The target was a MATH domain-containing protein from Brassicaceae, possibly a single domain of it.

Target sequence: MMHLKSIYDSDDEIVDVNGFQVPSSQVKWMRRIFERHTNTASDFRPKKQQLKKAYIDVLLDIIGMLCRSPLELNDEELDEVDNTIFDLEDVGFKLDWLKMKLWNVYVKKKQAQESSARIRELQEEVQKQKLVLSYFENELKNEKDMTMATRAPLDFNDVV

Starting minibinder sequence: MKEREEKEREDEELSEELAELLREFEELKKSGIEIVDEADVKAVRRLLRRLRKLYRKWTKLDPDFDKEILKRLEKLYEYFQEKLEEYYEDN

The two are predicted to dock like this:
Amino acid sequence: MMHLKSIYDSDDEIVDVNGFQVPSSQVKWMRRIFERHTNTASDFRPKKQQLKKAYIDVLLDIIGMLCRSPLELNDEELDEVDNTIFDLEDVGFKLDWLKMKLWNVYVKKKQAQESSARIRELQEEVQKQKLVLSYFENELKNEKDMTMATRAPLDFNDVV
Amino acid sequence: MKEREEKEREDEELSEELAELLREFEELKKSGIEIVDEADVKAVRRLLRRLRKLYRKWTKLDPDFDKEILKRLEKLYEYFQEKLEEYYEDN
Repeated sequence: MMHLKSIYDSDDEIVDVNGFQVPSSQVKWMRRIFERHTNTASDFRPKKQQLKKAYIDVLLDIIGMLCRSPLELNDEELDEVDNTIFDLEDVGFKLDWLKMKLWNVYVKKKQAQESSARIRELQEEVQKQKLVLSYFENELKNEKDMTMATRAPLDFNDVV
Repeated sequence: MKEREEKEREDEELSEELAELLREFEELKKSGIEIVDEADVKAVRRLLRRLRKLYRKWTKLDPDFDKEILKRLEKLYEYFQEKLEEYYEDN
């Protein structure tokens, strides 16, 4: 029989952060969360470590979604984040700080949509004005050419 | 033609829903609502969730439509969120 440690051996050390047993790869995020939002898990009810790990993994996943490119999240992804936060609160997480971040994403997406529409509008106007400019440049050239022709000396064949 | 009429009816229904919800939220704000127990907390959380979803629907409907409505929604959200935070600080 193989040694059980060799079967389950992992590169990640397990560290306790605020009562959650997490791999070392998650420690930095876990510590920052509890440093900034001390009461996040103060009323969290699950006690079994496997269940606690599952819930904290879900929390870190949605934080990761928001960190990746929050303004590029589509409606389905935003609904997933919103619904997941609601579900996590049902087991005692205090995530008002995260809901405020989600709200800010909604507001910023609306602002980006307005800015994109304005940029497109200005681009169209610039192209329109370029055409108008080209038209008047051609008109000016034609008028200058006609003026130069009027000042030209008469050819002998035209006088006689 | 039938598709355009259906969309116009759906947009009107959303606008009426928004107006009704705005009146409800603003009336709650005027009453000086106090959060005194966990049932109040759950009710406010549900209202804020509805407001987030309505805000998203409204911004898709007409990006240039009445920015004052969106600002009213933003102020209402922040007001009720502050009330939740005050409750947690005291309890």

All structures and outcomes came from comparing computed predictions, not from measurements.

## Design 1: E74→D

E74→D, in binder helix 3, ranked worse than the starting sequence. The glutamate had rested against target W103 and V107, whereas the variant could not be placed reliably. Aspartate keeps the charge but is one methylene shorter, so reach may have mattered.

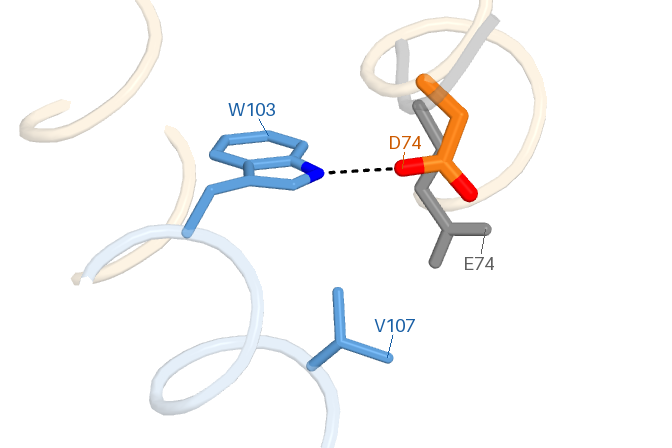
E74→D, with the old side chain in gray, the new one in orange, and target W103 and V107 in blue. Dashes in these pictures mark polar contacts in a single prediction; some don't hold up in repeat predictions, and the text doesn't count them.

## Design 2: R45→V and R49→A

Predicted affinity decreased with R45→V and R49→A in helix 2. R45 had formed a salt bridge with target E89, while R49 had hydrogen-bonded to target N83 and lain against F86. Small nonpolar side chains cannot supply those polar bonds, but the binding mode was uncertain and neither edit could be blamed alone.

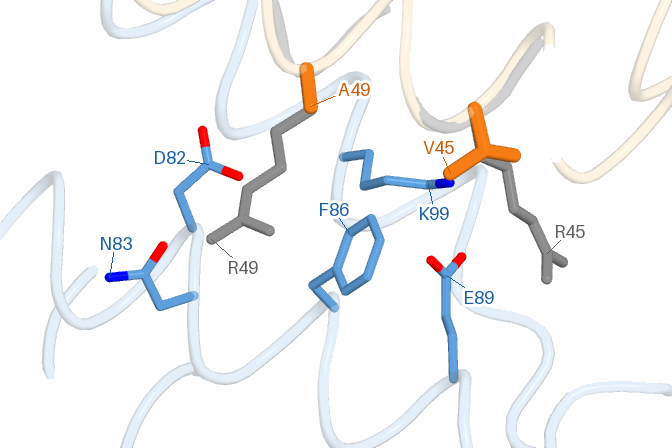
R45→V and R49→A, overlaid on the parent's pose near target N83, F86 and E89.

## Design 3: E74→Y

The E74→Y variant was predicted to bind worse. No dependable complex emerged to show whether tyrosine kept the contacts with target W103 and V107. Both a shorter acid and a bulky ring had now fallen short, suggesting that glutamate's length and flexibility suited this spot.

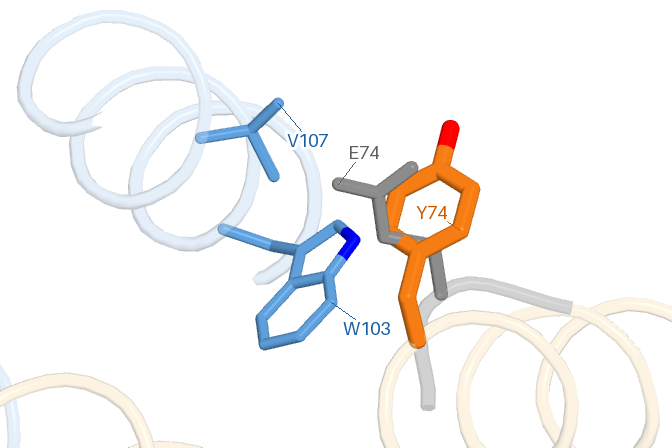
E74→Y beside target W103 and V107.

## Design 4: R52→H

R52→H, in helix 2, was inferior by the score. Arginine had paired with target D82 and stretched along K99, W103 and Y106. Histidine, shorter and mostly neutral, probably could not do both jobs, although its placement was too uncertain to confirm this.

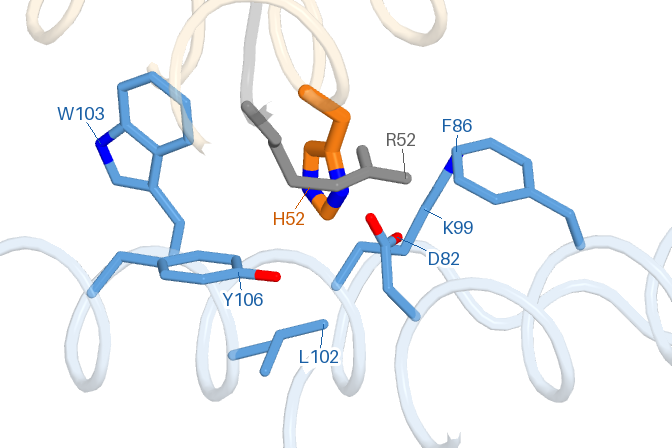
R52→H among target D82, K99, W103 and Y106.

## Design 5: R56→H

With R56→H in helix 2, the design ranked far better and became the parent sequence. Arginine's salt bridge to target D79 gave way to a hydrogen bond with D75 and packing against L78 and K109, while the Y106 contact remained. Elsewhere, binder R52 reached target L102, binder F65 met target E114, and binder E74 traded its contact with target V107 for a salt bridge to K110. The compact polar ring may have let the helices settle more snugly.

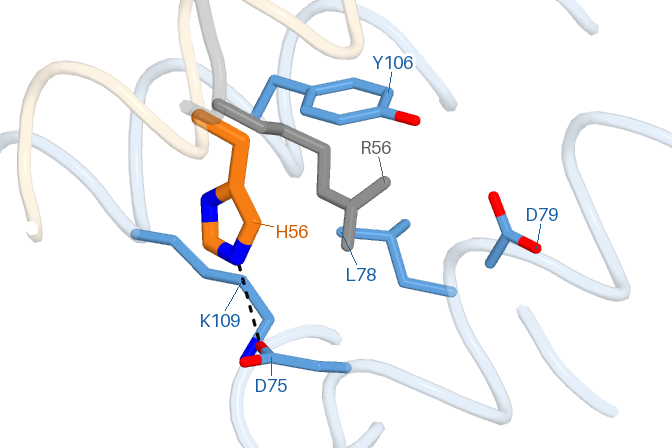
R56→H with target D75, L78, D79, Y106 and K109.

## Design 6: E74→Q and Y77→S

Combining E74→Q and Y77→S in helix 3 sharply decreased predicted affinity. Both original residues had touched target W103, and E74 had also paired with target K110. Losing the charge, the aromatic surface or both could have been responsible, but the variant had no trustworthy pose to inspect.

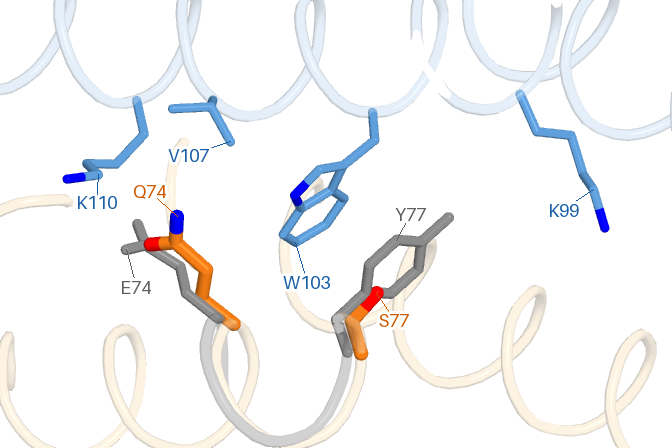
E74→Q and Y77→S, superimposed on the parent's pose near target W103, V107 and K110.

## Design 7: R52→L

R52→L was predicted to diminish binding greatly. In the parent sequence, arginine had bridged to target D82 while lying against L102, W103 and Y106; with leucine, the docking was unresolved. Taken with the histidine result, this suggested that the site needed a long, positively charged side chain.

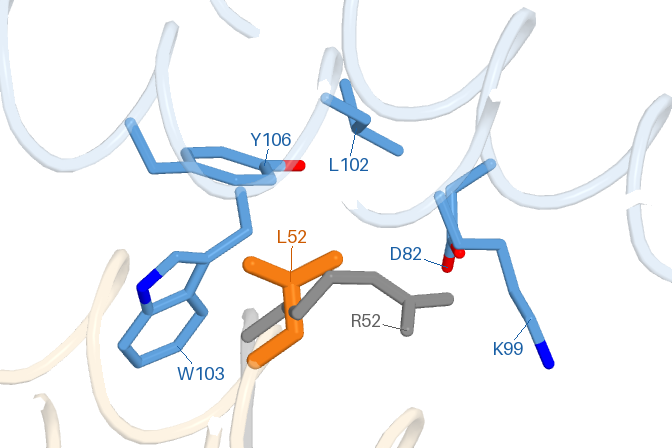
R52→L near target D82, L102, W103 and Y106.

## Design 8: L73→A

L73→A, in helix 3, was superior by the score and was carried forward. Neither leucine nor alanine touched the target consistently, so direct contacts did not explain the gain. Binder E78 acquired a hydrogen bond to target W103, and binder P63 replaced F65 against target E114, perhaps reflecting an adjustment in how helix 3 sat.

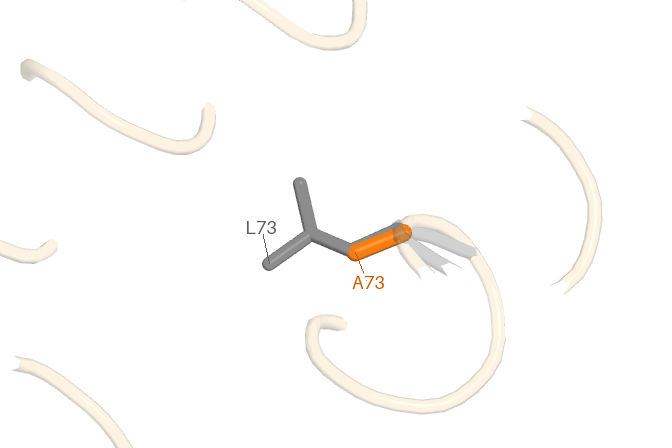
L73→A, with no target residue near enough to be drawn.

## Design 9: T59→I

T59→I, in helix 2, ranked worse than the parent sequence. Isoleucine kept threonine's contact with target K110 and added K109, and binder H56 gained interactions with target D75 and D79. Farther along the helix, however, binder R45 lost its hold on target F86 and its salt bridge to D90. In this pose, extra bulk at one end may have loosened the other.

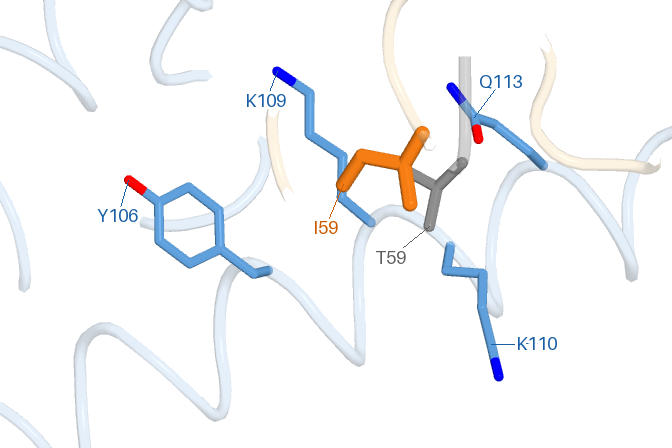
T59→I facing target Y106, K109, K110 and Q113.

## Design 10: T59→F

The design carrying T59→F was predicted to bind far worse. The ring reached target K109 and Q113 as well as K110, but binder H56 lost target L78 while gaining packing on D75, and binder R45 again left target F86. This fitted the idea that a larger residue here disturbed the seating of helix 2.

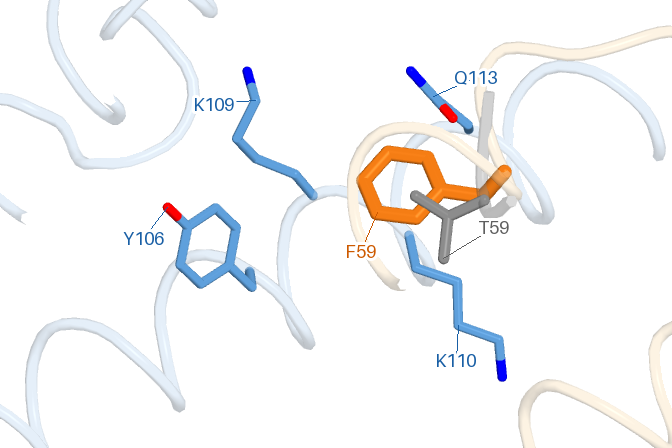
T59→F alongside target Y106, K109, K110 and Q113.

## Design 11: R45→Q

Predicted affinity decreased after R45→Q. Arginine had made salt bridges with target E89 and D90 and a hydrogen bond to the F86 backbone, whereas glutamine only grazed E89, D96 and K99. Binder E78, E85 and Y88 also lost contacts. Attraction to the acidic patch apparently outweighed any repulsion between arginine and target K99.

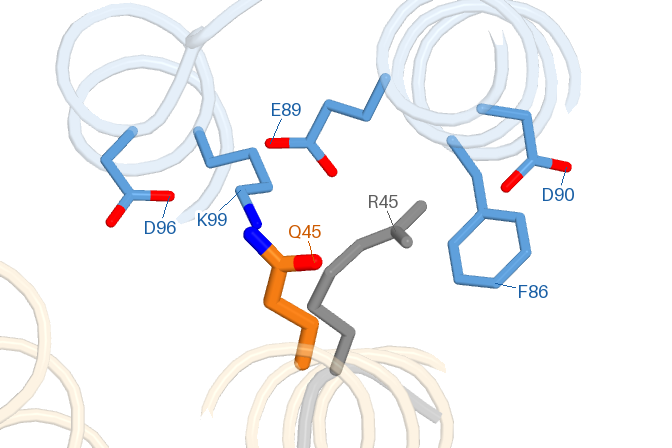
R45→Q with target F86, E89, D90, D96 and K99.

## Design 12: K60→H

K60→H, in helix 2, proved inferior by the score. Lysine had formed a salt bridge with target D75, but histidine merely brushed D75 and Q113. The links from binder P63 to target E114 and from binder E78 to target W103 also disappeared. The loss of charge and reach was the likely cost.

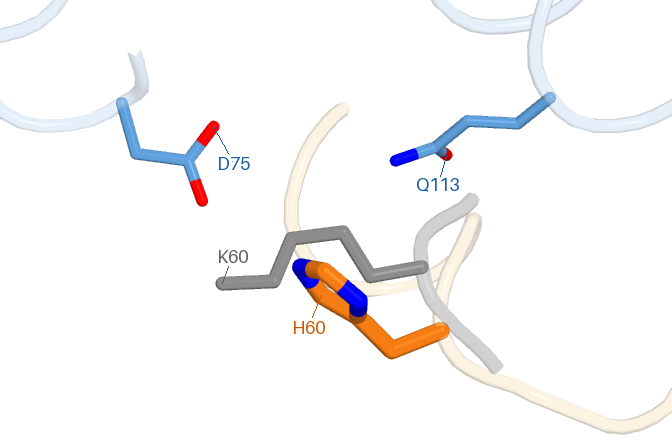
K60→H near target D75 and Q113.

## Design 13: R49→D and T59→I

Together, R49→D and T59→I were predicted to boost binding, and both entered the parent sequence. The binder shifted on the target. D49 gave up arginine's hydrogen bond to target N83, stayed against F86 and formed a salt bridge with K99, despite lying near the like-charged E89. I59 contacted target K109 and K110, with a backbone hydrogen bond to Q113, while binder R45 left target F86 and paired with D96.

Because T59→I alone had ranked worse in the same parent sequence, D49 appeared to make the difference, possibly by favoring a pose that accommodated isoleucine. D49 was never tried without I59.

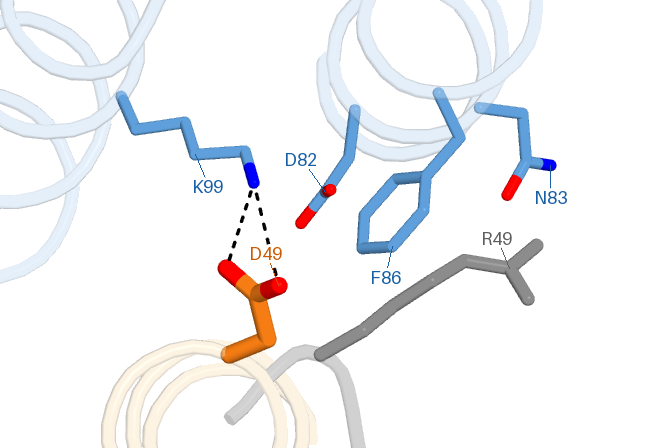
R49→D among target D82, N83, F86 and K99.

## Design 14: I59→V and Q81→E

The pair I59→V and Q81→E ranked worse. Valine retained the interactions with target K110 and Q113 but no longer reached K109. In helix 3, E81 lay against target M100 as glutamine had, and binder Y88 lost its hydrogen bond to target D96. Reduced packing or a new charge beside a nonpolar methionine could have contributed; the effects were not separated.

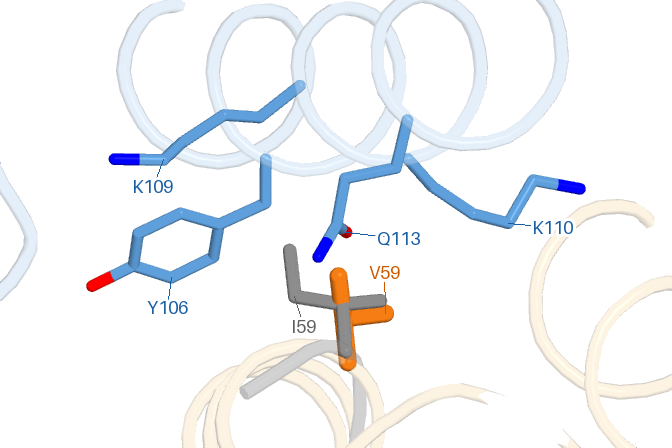
I59→V beside target Y106, K109, K110 and Q113.

## Design 15: R52→D and Y88→R

A large decrease in predicted affinity followed R52→D and Y88→R. R52 had paired with target D82 and packed along K99, L102, W103 and Y106, while Y88, in helix 3, had hydrogen-bonded to target D96. No reliable arrangement was found for the variant. An acid facing target D82 would plausibly be repelled, though the share due to Y88→R remained unknown.

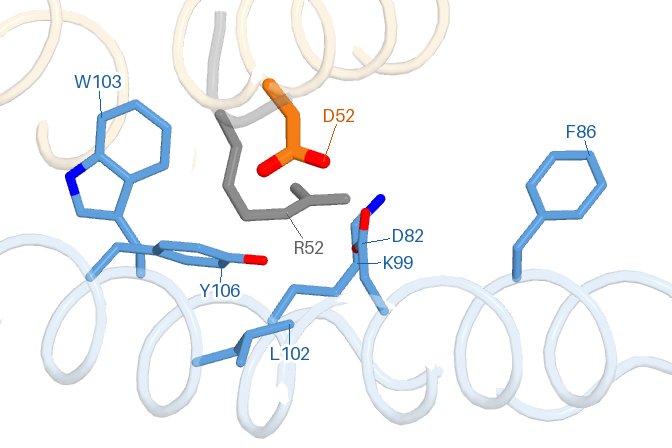
R52→D with target D82, K99, L102, W103 and Y106.

## Design 16: L51→A and K53→L

L51→A and K53→L, both in helix 2, left the ranking essentially unchanged and were not kept. Binder position 51 only skimmed target W103 with either side chain. L53 preserved packing against target D82 and F86 but lacked lysine's salt bridge to D82 and hydrogen bond to N83. Those polar bonds may have added little, unless the edits offset each other.

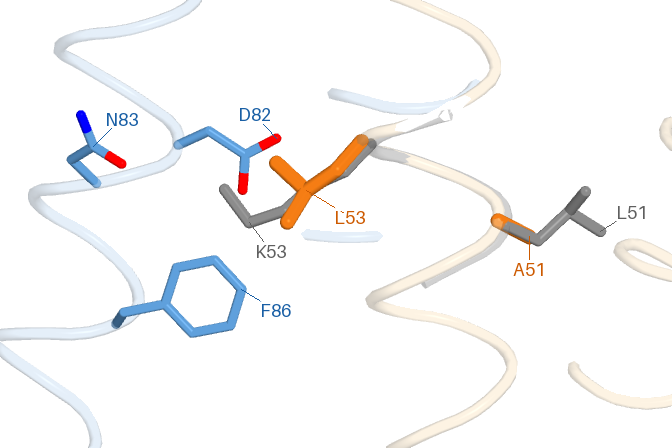
K53→L and L51→A, shown with target D82, N83 and F86.

## Design 17: W58→I

Predicted affinity increased with W58→I in helix 2, which joined the parent sequence. Neither side chain made lasting contact with the target, leaving the gain unexplained by the interface. An effect on the binder's own packing was possible.

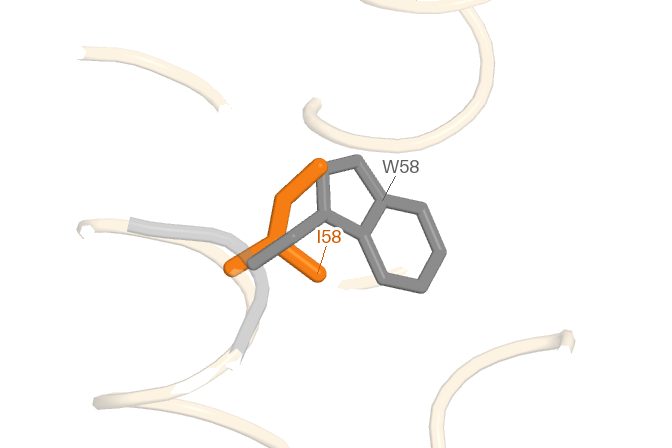
W58→I, with no target residue within drawing range.

## Design 18: I59→S

I59→S was predicted to diminish binding. Isoleucine had nestled against target Y106, K109 and K110, with a backbone hydrogen bond to Q113, and serine maintained none of this. Binder Y55 and E74 also lost interactions with target K110. In the shifted pose, isoleucine's nonpolar bulk probably helped hold this region together.

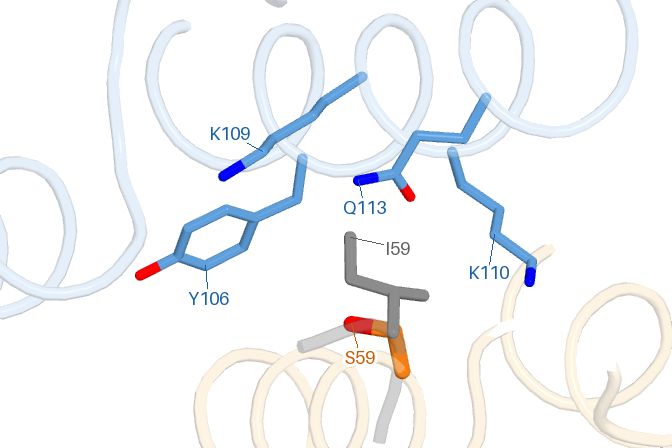
I59→S facing target Y106, K109, K110 and Q113.

## Final sequence and target preferences

Design 17 was the best overall. It carried R49→D, R56→H, W58→I, T59→I and L73→A, ranked far better than the start, and had a confidently predicted interface.

Final sequence: MKEREEKEREDEELSEELAELLREFEELKKSGIEIVDEADVKAVRRLLDRLRKLYHKIIKLDPDFDKEILKRAEKLYEYFQEKLEEYYEDN

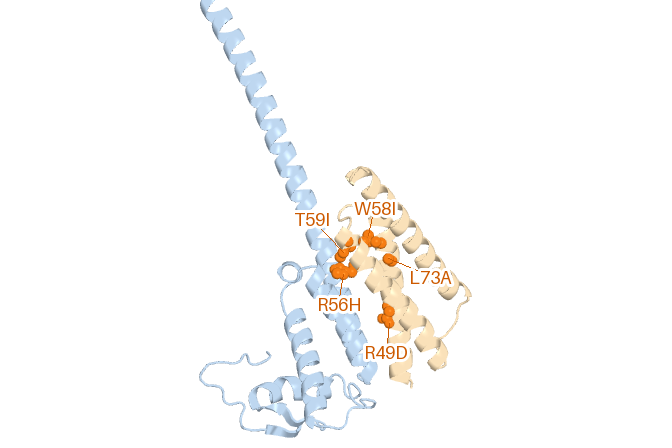
The whole final complex, with the target in pale blue, the binder in pale orange and side chains that differ from the start as orange spheres.

The predictions favored a binder whose helices 2 and 3 covered target W103, Y106 and V107 while matching the surrounding charges. At the center, they preferred a long cation at binder position 52, able to pair with target D82 and lie along the aromatic rings. Binder Y55, E74 and Y77 shared that surface, with glutamate preferred at 74; neither tyrosine was edited alone.

Histidine in place of arginine at binder position 56, beside target D75, L78 and Y106, gave the largest predicted gain. Long basic residues were favored at 45, facing target E89 and D96, and at 60, facing target D75 and D79. Aspartate at 49, opposite target K99, was favored in combination with isoleucine at 59. Away from the interface, the smaller I58 and A73 helped for unclear reasons.

The predictions argued against shortening or neutralizing binder R45, R52 or K60, and against aspartate or tyrosine at 74. At binder position 59, the size to avoid depended on context: isoleucine and especially phenylalanine ranked below threonine alongside R49, whereas serine ranked below isoleucine in the pose adopted with D49.